A histidine on a β-strand, surrounded by leucines, valines and isoleucines, was the most distinctive residue of this site, where strands met a helix and an adjoining loop. The target was a nuclear transport factor 2 family protein from Actinomycetes, possibly a single domain, and the binder was a nanobody. All structures and binding outcomes described here were computed, not measured.

Target: MLHVPGRSTNTGDHAGREAVVGFVVKAATLSQGTLKLHVHRVLADDEAAVALATYTATRPDREVPLENNLAHVITMRDGRIAESWLHSRDQYEVDAFWGE

Starting nanobody: QVQLVESGGGLVQAGGSLRLSCAASGFTSDDLNTAWYRQAPGKEREWVAAIYTVVGLIRYADSVKGRFTISRDNAKNTVYLQMNSLKPEDTAVYYCNVLEILFFFDFEFYWGQGTQVTVSA

Predicted structure:
């Protein structure tokens, strides 16, 4: 099952960034390059940011395209990304699409 | 503005070699994943190989592993696909794709126009 990365350790930007990048790159590969993202809104203060976004993707072995509405929550510490969380509207649909 | 230009395609006999180039410009981030995809007539596009520039992570589809090599020339912002031991089933239009990862993990995808590779028996 493909899990959404989004939890980073207290080790800093590279660990958290690498986890999110790894998810995006894997999603792009599995979807044969059909992955598209639209960021609708970013809300932020000195300690955290939330991106409200939608991504879409298709896969050859999935009959229905995925449209995922999500909130990407990023917490900051000392000017660095401390944690990153991806909150999908329907995680069951997301898990079924990316699973296997 | 972002530009991707593929080159290096052509006609080659089975067992031969070609080197594809993807020259890229106009990106605002160094955080790039460059991939090659291919699409044969009447088939769906399939992923071939990728290189993630920040850590140099390289991956290949099983069908090309050991025959194809992806590399990057940082000075030229160009990614290469060296294709050796070519087979007729490698015949396809080859597309360069760049995933640019932006601030707050936003991202953009960019596609080249494609370059034809034809492998004759």
């Amino acid at each position: 099952m493909l899990h959404v990365p989004g939890r980073s350790t207290n080790t800093g930007d590279h660990a958290g960034r690498e986890a999110v990048v790894g998810f995006v790159v894997k999603a792009a590969t599995l979807s044969q390059g059909t992955l598209k993202l639209h960021v609708h809104r970013v809300l932020a203060d000195d300690e955290a940011a939330v991106a409200l976004a939608t991504y879409t993707a298709t896969r050859p072995d999935r009959e229905v395209p995925l449209e995922n509405n999500l909130a990407h929550v990023i917490t900051m510490r000392d000017g660095r990304i401390a944690e990153s969380w991806l909150h999908s509207r329907d995680q069951y649909e997301v898990d079924a699409f990316w699973g296997e | 503005q972002v530009q991707l230009v593929e080159s290096g395609g052509g006609l080659v006999q089975a067992g031969g070699s070609l080197r594809l180039s993807c020259a890229a410009s106009g990106f605002t981030s160094d955080d790039l994943n460059t991939a090659w995809y291919r699409q044969a007539p009447g088939k769906e596009r399939e992923w071939v190989a990728a290189i993630y520039t920040v850590v140099g992570l390289i991956r290949y589809a099983d069908s090309v592993k050991g025959r194809f090599t992806i590399s990057r020339d940082n000075a030229k912002n160009t990614v290469y696909l060296q294709m050796n031991s070519l087979k007729p089933e490698d015949t396809a239009v080859y597309y360069c794709n760049v995933l640019e990862i932006l601030f707050f993990f936003d991202f953009e995808f960019y596609w080249g126009q494609g370059t034809q590779v034809t492998v004759s028996a």

Numbering ran sequentially along each chain, without an antibody scheme. Each step was compared with the baseline, meaning the best design up to that point.

The first step changed Ile101 to Phe and Asp106 to Tyr, both in the binder's CDR3. The starting design could not be placed reliably on the target, so the old residues had no contacts to describe. The pair was favored by the calculation and became the baseline. Phe101 lay against the target's helix at Val21 and Val24, while Tyr106 met Leu37, Val39 and His72 and hydrogen-bonded to that histidine. Aromatic rings plausibly suited this greasy surface, though the step could not divide the credit.

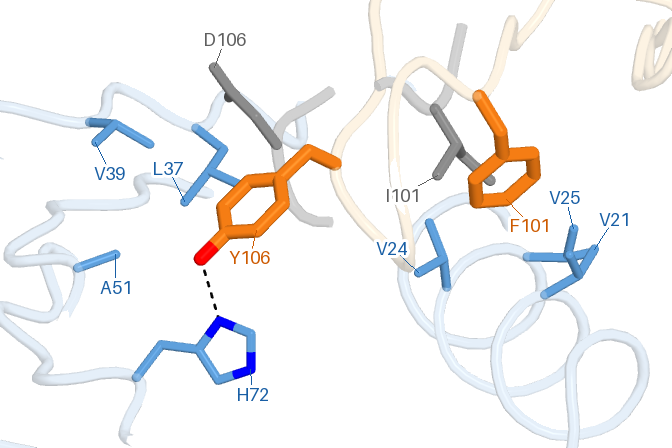
Ile101 to Phe and Asp106 to Tyr near target Val21, Val24, Leu37, Val39 and His72, with old side chains gray, new ones orange and target residues blue. In every panel, a dashed line is a polar contact in that particular model; some don't hold up in repeat predictions, and the text doesn't count them.

Next came Val54 to Ile in CDR2 and Phe105 to Pro in CDR3. Val54 had touched the target's Val21, and Phe105 had nestled among its Leu2, Val20, Val24, Leu37, His72 and Leu86. This design scored below the baseline and no longer had a trustworthy pose. Proline could have distorted the loop, but the change at 54 may also have contributed.

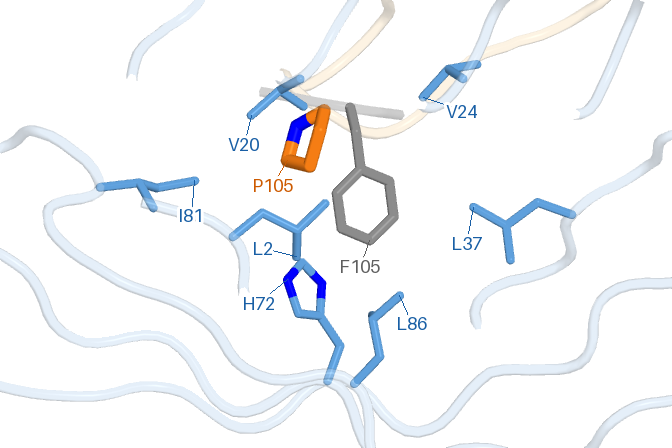
Phe105 to Pro, with target Leu2, Val20, Val24, Leu37, His72 and Leu86.

In CDR1, Asn33 to Val replaced a polar side chain that only grazed the target's Val25. The swap was predicted to be beneficial and was carried forward. Val33 made proper contact with Val25, probably because a small hydrocarbon matched that neighbor better than an amide did.

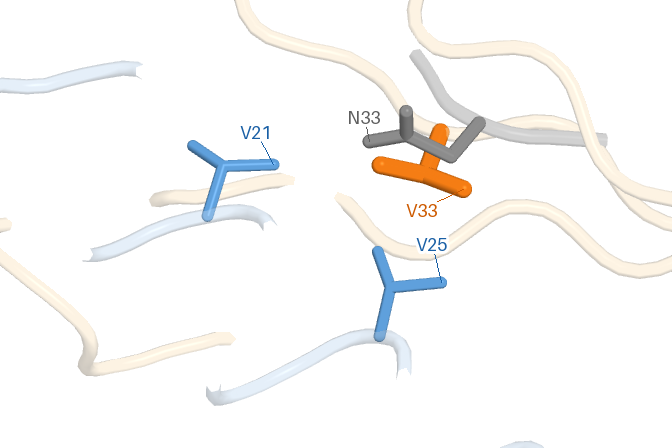
Asn33 to Val beside target Val21 and Val25.

Phe104 to Leu altered a CDR3 residue whose ring had rested against the target's Leu2, Val20, His72 and Ile81, and whose backbone had hydrogen-bonded to Arg17. The calculation disfavored it. Leu104 touched Ile74 and Ile81, giving up the other contacts and the hydrogen bond. Its branched shape may have fitted poorly, although the contacts alone did not establish a cause.

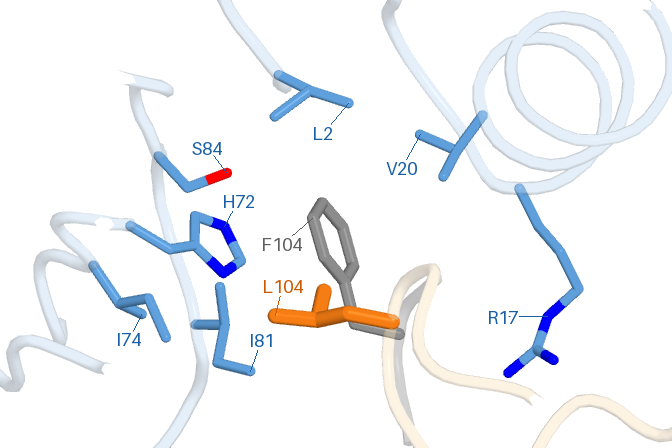
Phe104 to Leu among target Leu2, Arg17, Val20, His72, Ile74 and Ile81.

The following step combined Tyr106 to Asp with Phe109 to Leu. Tyr106 had engaged the target's Leu37, Val39 and His72, while Phe109, further along CDR3, had covered Ala28, Gly33 and Leu35. The result was a poorer predicted binder. Asp106 retained only Val39 and Leu109 only Leu35, and the binder's Phe104 shifted, losing its bond to Arg17. A charge placed beside hydrophobic residues was a likely cost, but the two swaps were not separated here.

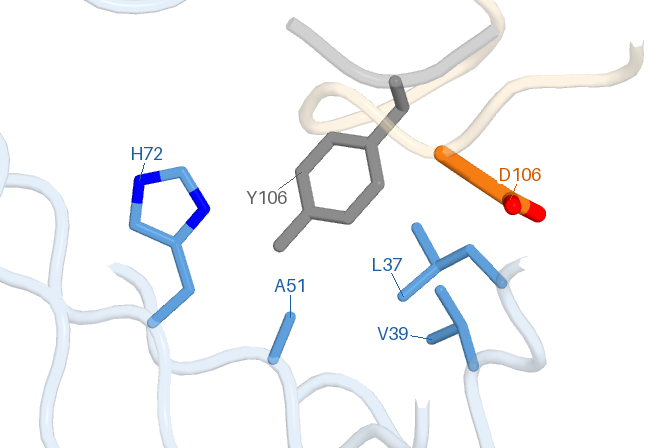
Tyr106 to Asp, with target Leu37, Val39, Ala51 and His72.

Phe109 to Gln then put an amide in place of the ring that lay over the target's Ala28, Gly33 and Leu35. It scored above the baseline and took its place. Gln109 hydrogen-bonded to the backbone of Leu35. Elsewhere, the binder's Tyr52 gained a hydrogen bond to Arg17, and its Phe105 gained contact with Val20. The target's loop apparently offered an exposed backbone group that glutamine could satisfy and phenylalanine could not.

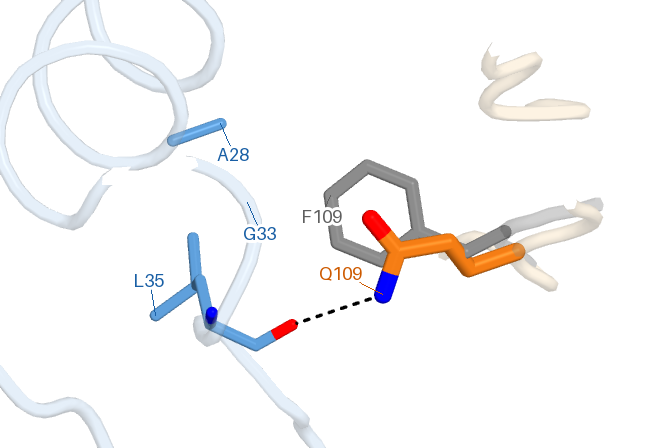
Phe109 to Gln next to target Ala28, Gly33 and Leu35.

Leu57 to Phe in CDR2 was paired with Phe103 to Tyr in CDR3. Leu57 had skimmed the target's helix at Glu18, Val21, Gly22 and Val25, and Phe103 had leaned on Ile81. Together they were predicted to be neutral, so the baseline stood. Phe57 sat more firmly against Glu18, Gly22 and Val25, and Tyr103 kept Ile81, while the bond from the binder's Tyr52 to Arg17 disappeared. Covering more of the helix brought no net gain in this combination.

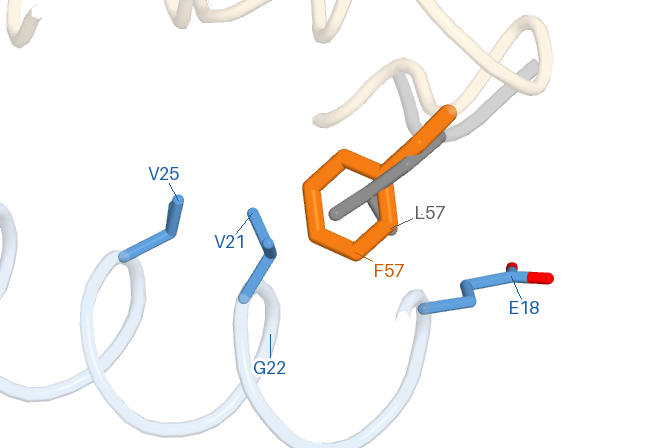
Leu57 to Phe alongside target Glu18, Val21, Gly22 and Val25.

Tyr106 to Asp was also tried by itself, removing the ring that touched the target's Leu37 and Val39 and hydrogen-bonded to His72. The swap was predicted to be deleterious. Asp106 reached only Val39, and the binder also lost contacts from Tyr52 to Arg17, Phe103 to Ile81 and Phe104 to Leu2, though its Phe107 picked up Leu37. This isolated the value of tyrosine over aspartate, which probably came from combining a broad nonpolar face with a partner for the histidine.

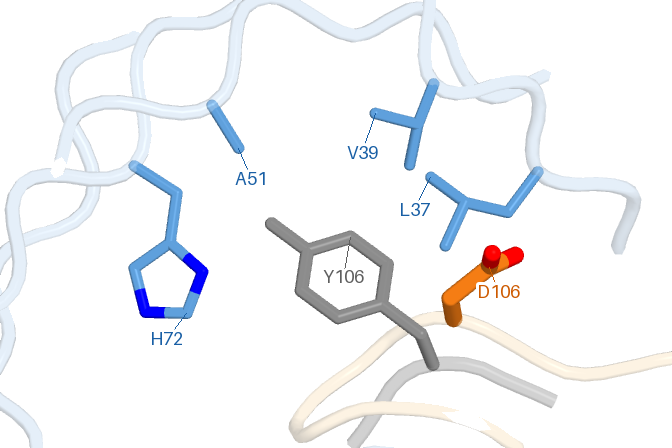
Tyr106 to Asp as a single swap, near target Leu37, Val39 and His72.

Phe101 to Tyr added a hydroxyl to the ring seated on the target's Val21 and Val24. This variant fell below the baseline in the calculation. Tyr101 left both valines for Arg17, and the binder lost contacts from Val33 to Val25 and Phe105 to Leu37, along with the backbone bond of Phe104. There may have been no room, or no polar partner, for a hydroxyl in the original seat.

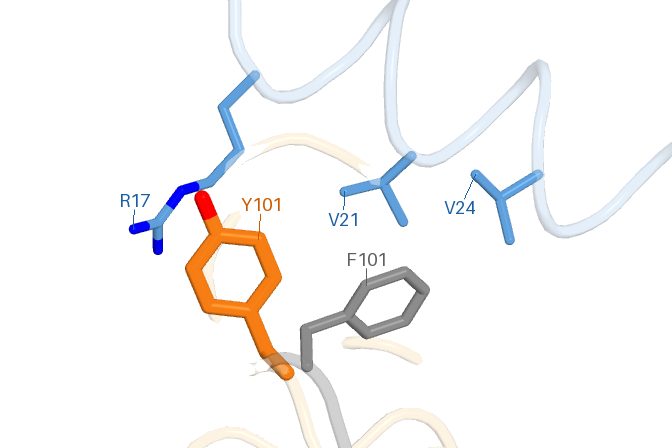
Phe101 to Tyr, with target Arg17, Val21 and Val24.

With Phe104 to Met, a flexible chain replaced the residue that contacted the target's Leu2, Val20, His72 and Ile81 and bonded to Arg17. The prediction was essentially unchanged, and Phe stayed. Met104 kept just His72 and Ile81, while the binder's Phe103 gained Ile74. Since methionine also lacked the Arg17 bond, losing that bond could not by itself explain the leucine result.

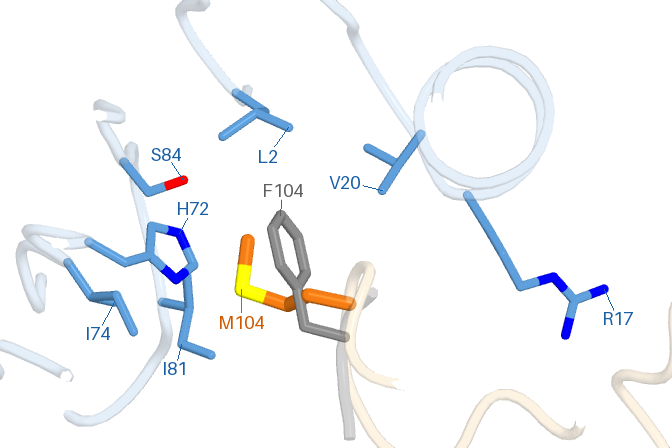
Phe104 to Met amid target Leu2, Arg17, Val20, His72 and Ile81.

Val55 to Ile lengthened a CDR2 side chain that rested against the target's Glu18. It scored level with the baseline and was not kept. Ile55 touched the same glutamate, so the extra carbon seemed to find nothing new to cover.

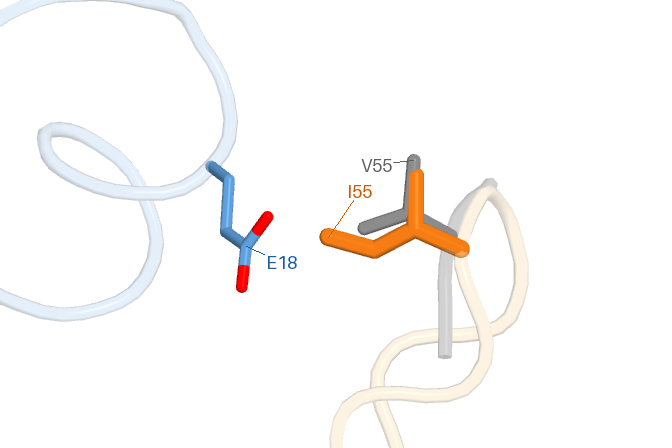
Val55 to Ile beside target Glu18.

Phe101 to Trp enlarged the ring that met the target's Val21 and Val24. This made for a poorer predicted binder. Trp101 still touched both valines, but the binder's Phe104 lost its contact with Val20 and its bond to Arg17. Taken with the tyrosine result, this suggested that rings bulkier than phenylalanine here disturbed the seating of the loop.

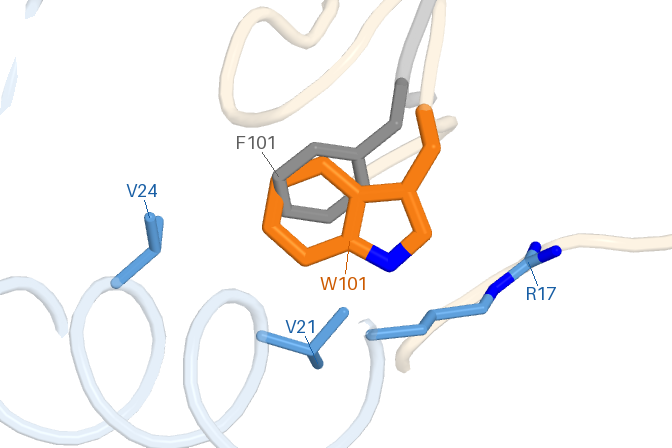
Phe101 to Trp near target Arg17, Val21 and Val24.

Phe103 to Tyr, this time alone, modified the ring lying against the target's Ile81. The calculation was indifferent, and the baseline remained. Tyr103 preserved that contact, presumably with space to spare for its hydroxyl. This also implied that Leu57 to Phe had done little in the earlier pair.

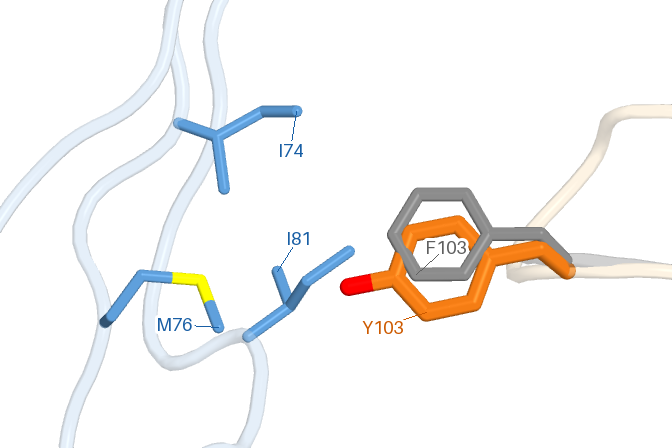
Phe103 to Tyr, with target Ile74, Met76 and Ile81.

Phe105 to Thr put a small side chain where a ring had reached the target's Leu2, Val20, Val24, Leu37, His72 and Leu86. The predicted effect was neutral, and the swap was not adopted. Thr105 touched only Val24, while the binder's Phe104 gained Ser84. The contacts did not explain why so much packing could go at so little cost.

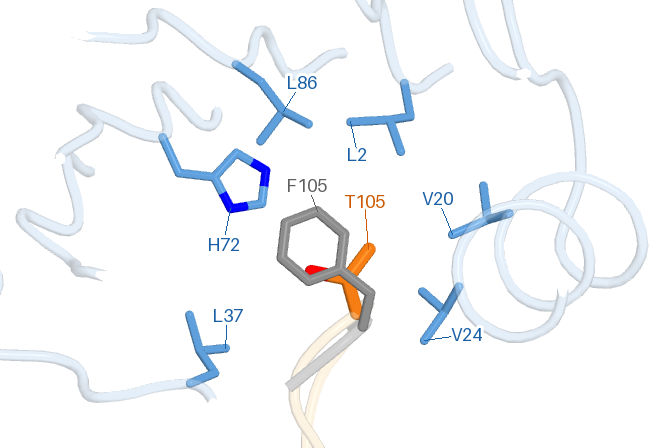
Phe105 to Thr among target Leu2, Val20, Val24, Leu37, His72 and Leu86.

Phe104 to Ser removed the ring from the target's Leu2, Val20, His72 and Ile81, at the position whose backbone bonded to Arg17. It scored about the same as the baseline, which was retained. Ser104 kept only the backbone bond. The binder's Phe103 gained Ile74, Phe107 gained Leu37 and framework Arg45 bonded to the backbone of Gly33, while Tyr52 lost its Arg17 bond and Phe105 lost Val20 and Val24. Rearrangement may have compensated, but a large side chain was evidently optional here, leaving leucine's penalty unexplained.

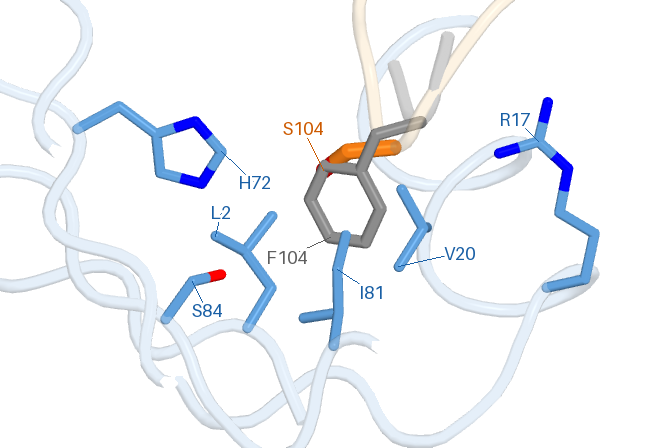
Phe104 to Ser, with target Leu2, Arg17, Val20, His72 and Ile81.

Phe105 to Gly stripped away the side chain held among the target's Leu2, Val20, Val24, Leu37, His72 and Leu86. It was disfavored by the calculation. Gly105 merely brushed Val20 and Val24, and the binder lost hydrogen bonds from Tyr37 to Gly33 and Tyr52 to Arg17, plus the contact from Phe103 to Ile81. Because threonine had been tolerated, added backbone flexibility or the absence of any side chain was a likelier cause than losing the ring.

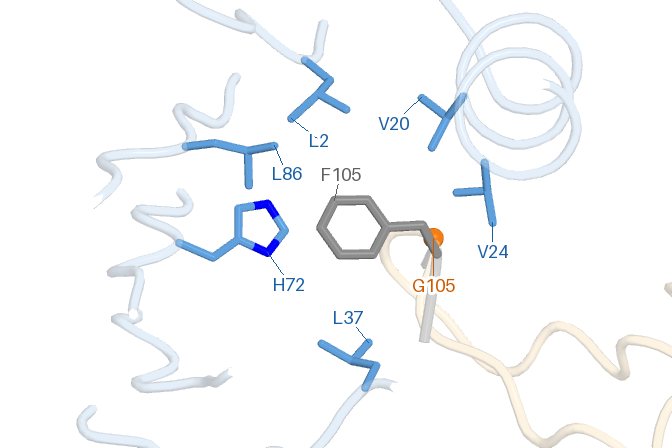
Phe105 to Gly near target Leu2, Val20, Val24, Leu37, His72 and Leu86.

The best design overall carried Asn33 to Val, Ile101 to Phe, Asp106 to Tyr and Phe109 to Gln. It was a far better predicted binder than the start, and its interface was modelled with confidence.

Final nanobody: QVQLVESGGGLVQAGGSLRLSCAASGFTSDDLVTAWYRQAPGKEREWVAAIYTVVGLIRYADSVKGRFTISRDNAKNTVYLQMNSLKPEDTAVYYCNVLEFLFFFYFEQYWGQGTQVTVSA

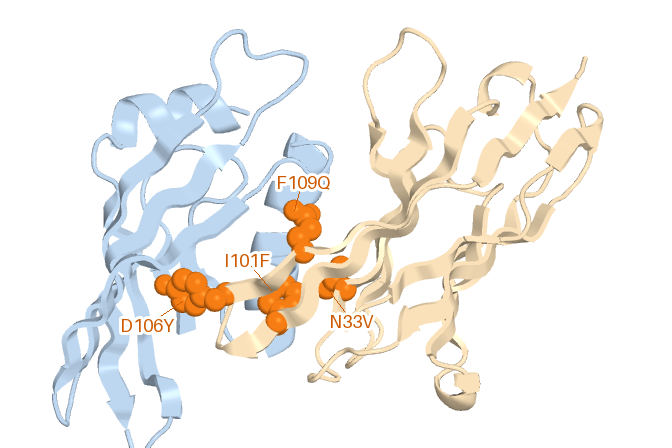
The whole final complex, with the target pale blue, the binder pale orange and side chains that differ from the start as orange spheres.

What the predictions favored against this target was a hydrophobic CDR3 spread across the helix and strands, bordered by polar contacts. The clearest preferences in the binder were Tyr106 against the target's Leu37, Val39 and His72, Phe101 against Val21 and Val24, a small nonpolar Val33 against Val25, and Gln109 bonding to the backbone of Leu35. Around these, the binder's Asp31 formed a salt bridge with Arg17, Phe107 met Val24 and Leu35, and framework Tyr37, Arg45, Trp47 and Trp111 held the target's stretch from Ala28 to Gly33, although none of those binder positions was varied.

The binder's Phe104 and Phe105 made extensive contacts, yet the calculation accepted Met or Ser at 104 and Thr at 105, as well as Ile at 55 and Tyr at 103. It argued against Asp at 106, Tyr or Trp at 101, Leu at 104 and Gly at 105. Pro at 105 was suspect too, though it was only tested alongside another swap.